# Nanobody design against a PaaI family thioesterase

Target, a PaaI family thioesterase from Chloroflexota: MKELKAREKDEPIASFLEMRLVEFSPGYAKVKMPVKKEYLNFNGYIFGGIIMSLVDQAFAYATNSLNFPSVASQINIHFIAAPEVGDDLIGECRVLKNGRRVAVSEMTVSGKGGKLIAKATGTTIPVGNSGGG

Starting nanobody (VHH): QVQLVESGGGLVQAGGSLRLSCAASGRTFSRLIMAWFRQAPGKEREFVAAVLRRGPTIYADSVKGRFTISRDNAKNTVFLQMNSLKPEDTAVYYCAAFDISDDGIITGINTYWGQGTQVTVSS

Predicted complex (target, then binder):
Amino acid sequence: MKELKAREKDEPIASFLEMRLVEFSPGYAKVKMPVKKEYLNFNGYIFGGIIMSLVDQAFAYATNSLNFPSVASQINIHFIAAPEVGDDLIGECRVLKNGRRVAVSEMTVSGKGGKLIAKATGTTIPVGNSGGG
Amino acid sequence: QVQLVESGGGLVQAGGSLRLSCAASGRTFSRLIMAWFRQAPGKEREFVAAVLRRGPTIYADSVKGRFTISRDNAKNTVFLQMNSLKPEDTAVYYCAAFDISDDGIITGINTYWGQGTQVTVSS
């Protein structure tokens, strides 16, 4: 039986969207992603799900650095401004609270000149061995 | 507390290789997240690579595929194997250790830094 497997959530998506990890420390990550024409809907606006994917990538790095493995249980996002094709988007995540059973994080997406594109919060749940006391 | 001492820096031609070592003392090494950062003149310190307590490794995009981080818990040492070096890799390389509280509700992160080792990559 071969295996498979690591659960590389978002690794194929991260490569497809050309996401690049540019900064990291425990509980923090910064990920860069270009805005490409292929990310637009038929009205010429970027799909909110593409912005959410950048948020989720930074979120995964930051949270898994403190409790590996962890999985997202909730992300709430506010889309504040539209990015432009050709811009590089910067997704950042900072873990605000790292509990034994749940972690809470905040995330931002910024564009050219530091323009705020989106703001989010999220929760993750550790799914590894939680150990008995 | 944790004390970190880097070694292995030096001058190397582009395309060459170096292996950095960082010896840690003072705390149980296996509980630490170990990382390498670097700082070129006039620039902010930037992330290079990390190895988590349970083994996953993380790399900055600029070094992925060329650098390999590893740890030897028996020797309390973390290594950075740097291959295919470029002039842009010239920097002071710092070993970092992160001791993360497992106490639950509010996380304390104690960060420890080495004094750095110079890596210079010439054309």
């Amino acid at each position: 039986m071969k295996e498979l497997k690591a659960r590389e959530k978002d690794e194929p998506i991260a490569s497809f969207l050309e996401m690049r990890l540019v900064e990291f420390s425990p509980g923090y990550a910064k990920v860069k992603m270009p805005v490409k024409k292929e990310y637009l809907n038929f009205n010429g606006y970027i799909f909110g799900g593409i912005i959410m994917s950048l948020v989720d990538q930074a979120f995964a790095y930051a949270t898994n650095s403190l409790n590996f493995p962890s999985v997202a249980s909730q992300i709430n996002i506010h889309f504040i401004a539209a990015p432009e094709v050709g811009d590089d988007l910067i997704g950042e995540c900072r873990v605000l609270k790292n509990g034994r059973r749940v972690a809470v994080s905040e995330m931002t997406v910024s564009g050219k000149g530091g323009k705020l594109i989106a703001k989010a919060t999220g929760t993750t749940i550790p799914v590894g061995n939680s150990g008995g006391g | 507390q944790v004390q970190l001492v880097e070694s292995g820096g030096g001058l190397v031609q582009a395309g060459g290789s170096l292996r950095l070592s960082c010896a840690a003392s003072g705390r149980t090494f296996s509980r630490l997240i170990m990382a390498w950062f670097r700082q070129a003149p006039g620039k902010e310190r930037e992330f290079v690579a990390a190895v988590l307590r349970r083994g996953p490794t993380i790399y900055a995009d600029s070094v992925k595929g060329r650098f390999t981080i590893s740890r030897d818990n028996a020797k309390n040492t973390v290594f950075l194997q740097m291959n295919s070096l470029k002039p842009e890799d010239t920097a002071v390389y710092y070993c970092a250790a992160f001791d993360i509280s497992d106490d639950g509700i509010i996380t304390g992160i104690n960060t420890y830094w080495g004094q750095g080792t110079q890596v210079t990559v010439s054309s």

The site includes target strand residues Arg20, Leu21, Glu23 to Ser25 and Val95 to Asn98, helix residues Tyr61 and Asn64 to Leu66, and loop residues such as Pro26 and Phe68. The starting nanobody covers target Phe24 with Phe47, Ala50 and Ile58, and target Pro26 with Ile33, Phe98 and Ile100.

All structures and binding outcomes here come from a model, and none has been measured. Numbering is sequential along each chain, not an antibody scheme. Each mutant is compared with the parent, the best design so far.

Mutant 1. R53K, I100T and I109V together underperform in silico, and the model cannot place the mutant reliably. In the parent, binder Arg53 hydrogen-bonds to the backbone of target Leu66, Ile100 rests against target Pro26 and Leu66, and Ile109 grazes that proline. Lysine may reproduce the hydrogen bond poorly, or threonine may be too polar for this hydrophobic patch.

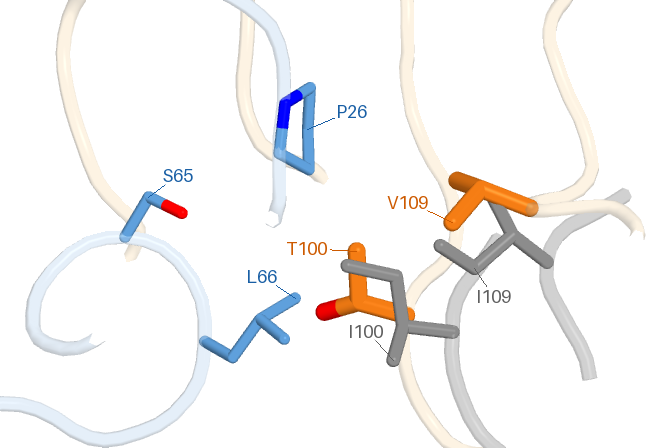
I100T and I109V near target Pro26, Ser65 and Leu66, with old side chains gray, new ones orange and target residues blue. In every panel, a dashed line is a polar contact in that particular model; only those that persist from model to model count as bonds in the text.

Mutant 2. With A50L, F98E and I105T, the design ranks lower and has no dependable pose. Binder Ala50 sits against target Phe24, where leucine may not fit, and glutamate replaces the Phe98 ring on target Pro26 with a charge. Either could matter more than changing binder Ile105, which only brushes target Lys97.

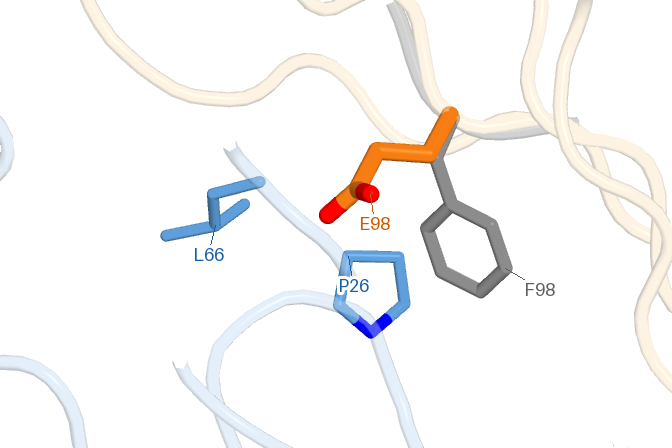
F98E near target Pro26 and Leu66, with the mutant laid onto the parent's pose.

Mutant 3. I58L, F98M and G104A make the nanobody less likely to bind, by the model, and its placement becomes uncertain. Binder Ile58 lies against target Phe24 and Tyr61, Phe98 against target Pro26, and Gly104 lightly against target Asn98 and Gly99. The replacements are all nonpolar, so shape may matter as well as hydrophobicity.

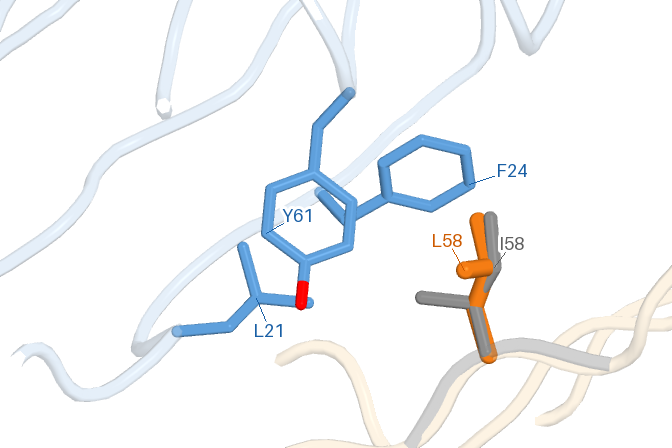
I58L near target Leu21, Phe24 and Tyr61, overlaid on the parent's pose.

Mutant 4. The combination of I58Y, I100L and G104A ranks lower, with no trustworthy complex. Tyrosine may crowd target Phe24 and Tyr61, and leucine branches differently from the isoleucine on target Pro26 and Leu66. G104A is shared with mutant 3 and could also contribute.

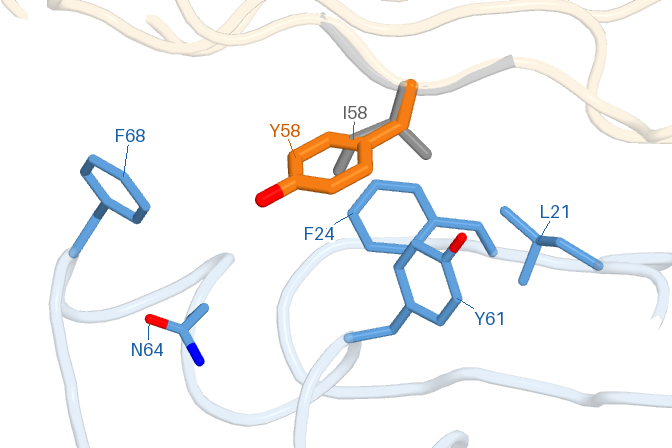
I58Y near target Phe24, Tyr61 and Asn64, overlaid on the parent's pose.

Mutant 5. Carrying L52Y, I58P and F98L, this mutant underperforms in silico and fails to dock convincingly. It alters the binder's contacts with target Ser65, the Phe24 and Tyr61 pair, and Pro26 all at once. Proline also removes a backbone NH and may distort the strand leaving CDR2.

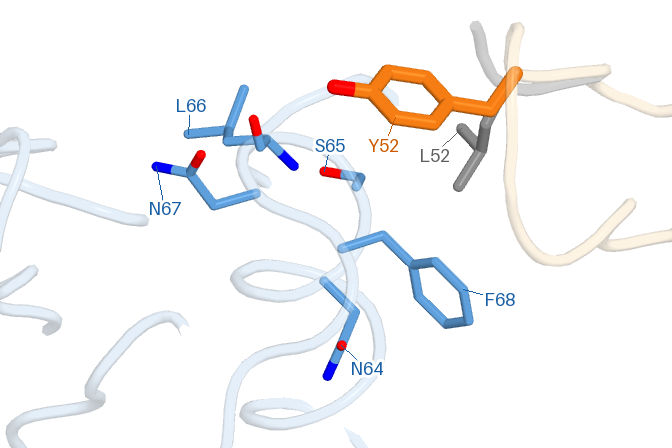
L52Y near target Asn64, Ser65 and Leu66, overlaid on the parent's pose.

Mutant 6. G104T, I105W and I106V rank far higher, and all three are carried forward. The light contact at binder position 104 shifts from target Asn98 and Gly99 to Lys97 and Asn98. Binder Val106 now grazes target Leu96, while Trp105 has no stable partner. These contacts hardly explain so large a gain. Threonine and valine favor extended backbones, so they may help shape CDR3 to lie beside the target strand.

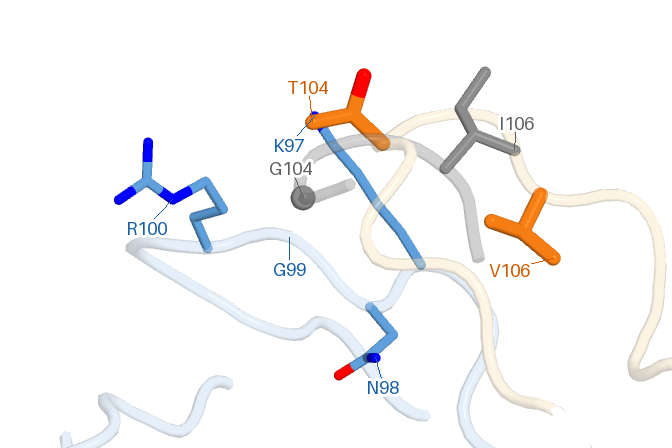
I106V and G104T near target Lys97, Asn98, Gly99 and Arg100.

Mutant 7. Adding R54K, T57N and I100V gives a design that outperforms in silico and becomes the parent. Binder Lys54 settles against target Phe68, which arginine only skimmed, plausibly using its aliphatic stem. Val100 keeps the contact with target Leu66 while staying nonpolar and beta-branched. Binder position 57 has no lasting contact before or after.

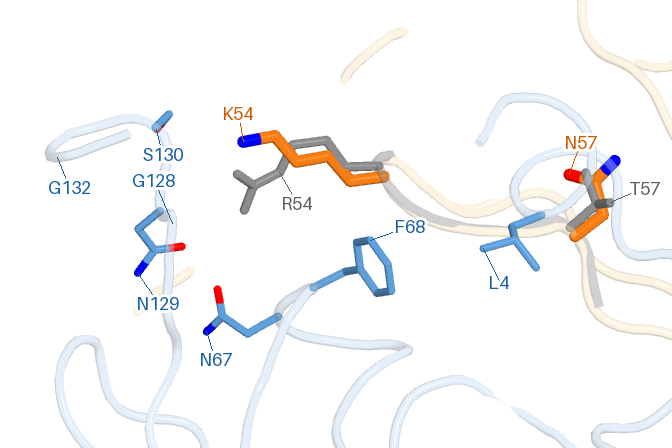
R54K and T57N near target Asn67, Phe68 and Gly128.

Mutant 8. N57T, W105P and T107A leave the design far less likely to bind, by the model. In the current parent, binder Trp105 lies against target Lys97, whereas proline only brushes target Leu96 and may kink CDR3. Binder Thr57 gains a hydrogen bond to the backbone of target Lys5, and position 107 stays uninvolved. Elsewhere, binder Lys54 leaves target Phe68, and binder Lys64 loses its salt bridge with target Asp10.

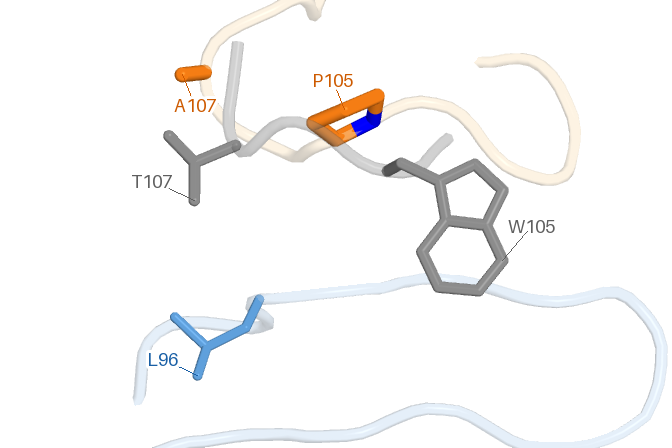
W105P and T107A near target Leu96, with the parent laid onto the mutant's pose.

Mutant 9. With S101D, G108D and N110E, the nanobody ranks higher, and these changes are kept. Binder Asp101 grazes target Asn98 as serine did, and the other two positions still make no persistent contact. The gain appears elsewhere, as a backbone hydrogen bond between binder Val106 and target Leu96. The acidic residues may favor this loop conformation or complement target Lys97 and Arg100 from a distance.

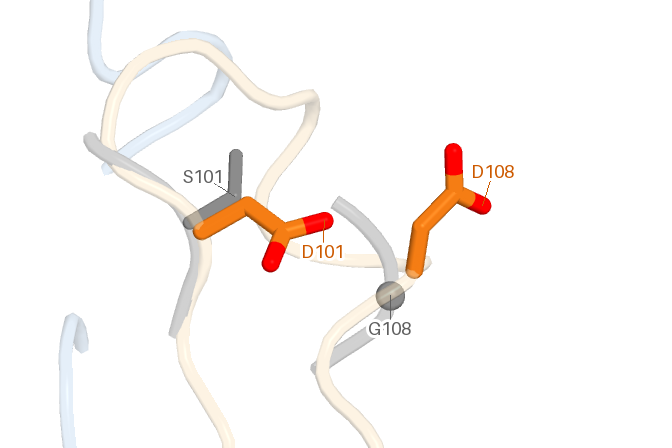
S101D and G108D, with no target residue close enough to be drawn.

Mutant 10. L52G, G55L and I58P underperform by a wide margin in silico, leaving no credible pose. Glycine removes the binder Leu52 side chain from target Phe24 and Ser65, and proline replaces Ile58 on target Phe24 and Tyr61. Leucine also adds bulk where binder Gly55 skims target Phe68. The hydrophobic face of CDR2 is probably disrupted.

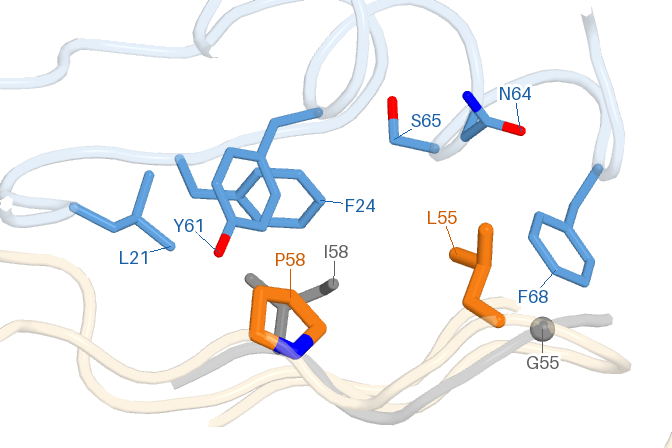
I58P and G55L near target Phe24, Tyr61 and Phe68.

Mutant 11. The design with P56F, T104N and V106D ranks far lower. Binder Phe56 still meets target Phe68, and Asp106 forms a salt bridge with target Lys97. However, the backbone hydrogen bonds from binder 104 to target Asn98 and from binder 106 to target Leu96 disappear, as does valine's packing on target Val95 and Leu96. Binder Phe47 and Leu52 lose contacts too. The salt bridge and new contacts from binder Trp105 and Ile109 apparently cannot replace the original strand pairing.

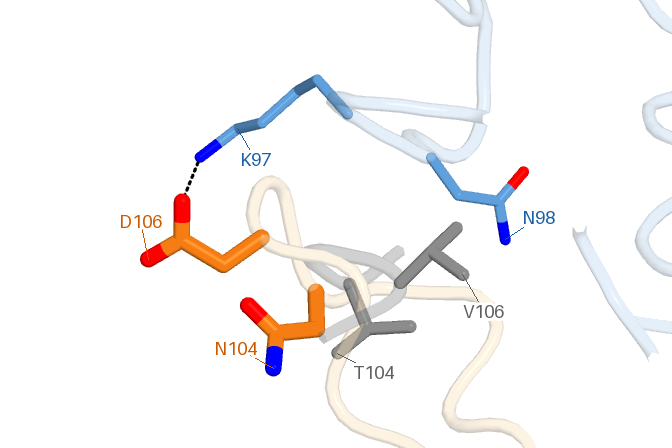
V106D and T104N near target Lys97 and Asn98, with the parent laid onto the mutant's pose.

Mutant 12. By the model, G55W, Y59N and T104Y make binding much less likely. Binder Trp55 reaches target Lys9, Tyr61, Asn64 and Phe68, while position 59 still only grazes target Leu21. Yet CDR3 loses its backbone bonds to target Asn98 and Leu96, binder Asp103 loses its salt bridge with target Lys97, and binder Phe47 its hydrogen bond to target Glu23. Tyrosine may spoil the strand pairing, or tryptophan may shift the whole nanobody.

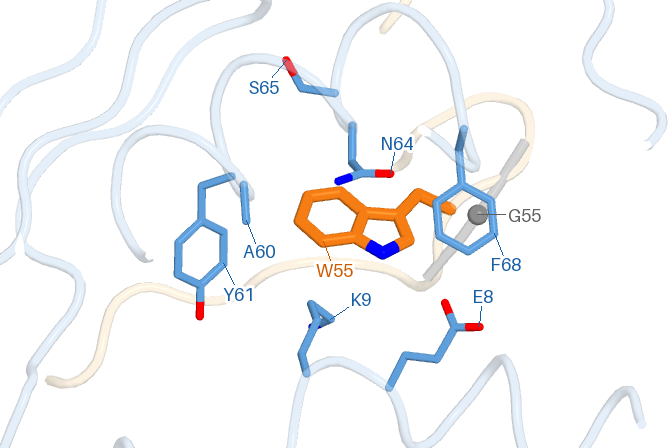
G55W near target Lys9, Tyr61, Asn64 and Phe68.

Mutant 13. Y59F, F98Y and D103R rank lower. The aromatic swaps preserve their contacts, binder 59 lightly with target Leu21 and binder 98 with target Ser25 and Pro26. The charge reversal is the likelier cause: binder Asp103 forms salt bridges with target Lys97 and Arg100, whereas arginine puts a like charge beside that Arg100. The backbone bond from binder Val106 to target Leu96 also goes.

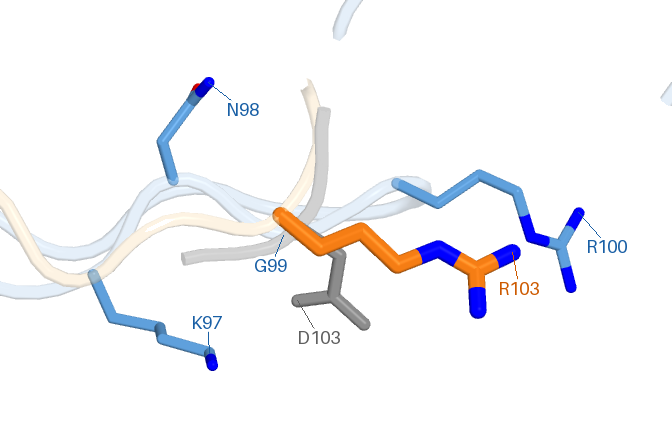
D103R near target Lys97, Asn98, Gly99 and Arg100.

Mutant 14. Together, G55S, I58G and D102G underperform heavily in silico, and the model finds no reliable placement. Binder Gly55 and Asp102 make only glancing contacts, with target Phe68 and target residues 98 to 100 respectively. Stripping Ile58 from target Phe24 and Tyr61 seems the larger loss, though the backbone may also need glycine at 55.

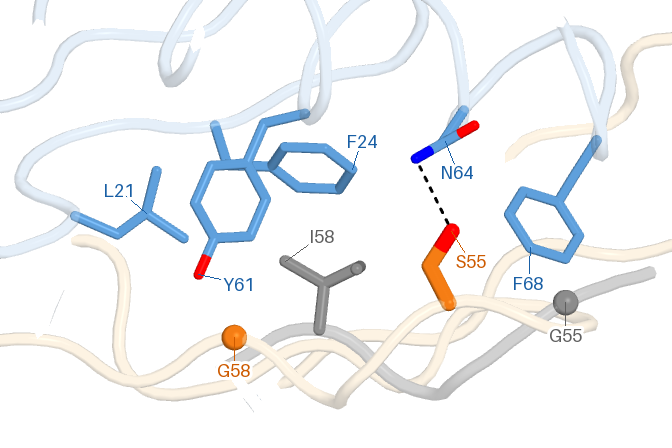
I58G and G55S near target Phe24, Tyr61 and Phe68.

Mutant 15. With L52Y, K54R and V100P, the design ranks much lower and its pose is unresolved. Tyrosine may be too large for the place of binder Leu52 on target Phe24 and Ser65, and proline may bend CDR3 away from target Leu66. Arginine at binder position 54, beside target Phe68, is compatible with docking in earlier designs, so it seems a weaker suspect.

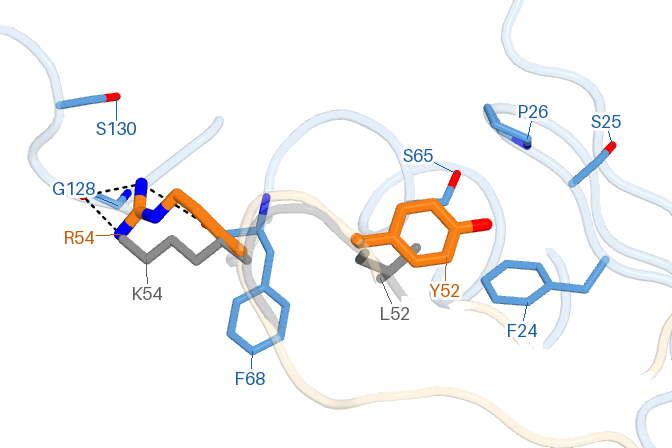
K54R and L52Y near target Phe24, Ser65 and Phe68.

The best design overall is mutant 9, which ranks far higher than the start and has a confidently predicted interface. It carries R54K, T57N, I100V, S101D, G104T, I105W, I106V, G108D and N110E.

Final sequence: QVQLVESGGGLVQAGGSLRLSCAASGRTFSRLIMAWFRQAPGKEREFVAAVLRKGPNIYADSVKGRFTISRDNAKNTVFLQMNSLKPEDTAVYYCAAFDVDDDTWVTDIETYWGQGTQVTVSS

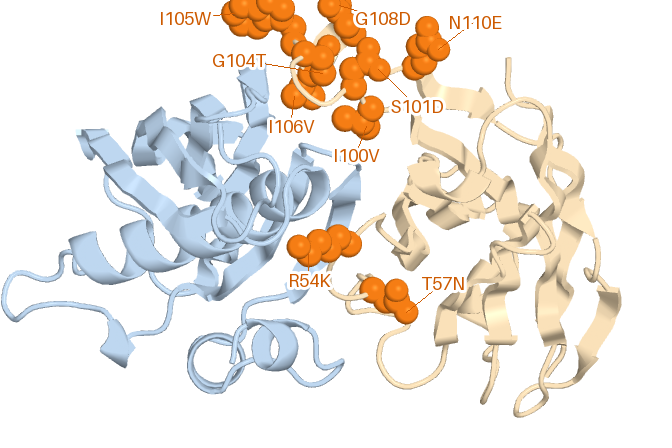
The final complex, with the target pale blue, the binder pale orange and side chains that differ from the start as orange spheres.

The predictions favor a closely fitted hydrophobic face over target Phe24, Tyr61, Pro26 and Leu66. On the binder, this means Phe47, a small residue at 50, Leu52, Ile58, Ile33, an aromatic ring at 98 and a nonpolar, beta-branched residue at 100. Binder Arg53 bonds to the backbone of target Leu66, Lys54 and Pro56 cover target Phe68, and Lys64 pairs with target Asp10.

They also favor a CDR3 that runs along the target strand from Val95 to Asn98. Binder Thr104 and Val106 make the backbone hydrogen bonds, Trp105 covers target Leu96 and Lys97, and an acidic residue at 103 meets target Lys97 and Arg100.

Because changes come in groups, individual preferences remain inferences. The predictions argue against replacing binder Leu52, Gly55 or Ile58, putting proline at 100 or 105, placing a positive charge at 103, and trading the strand pairing for new side-chain contacts.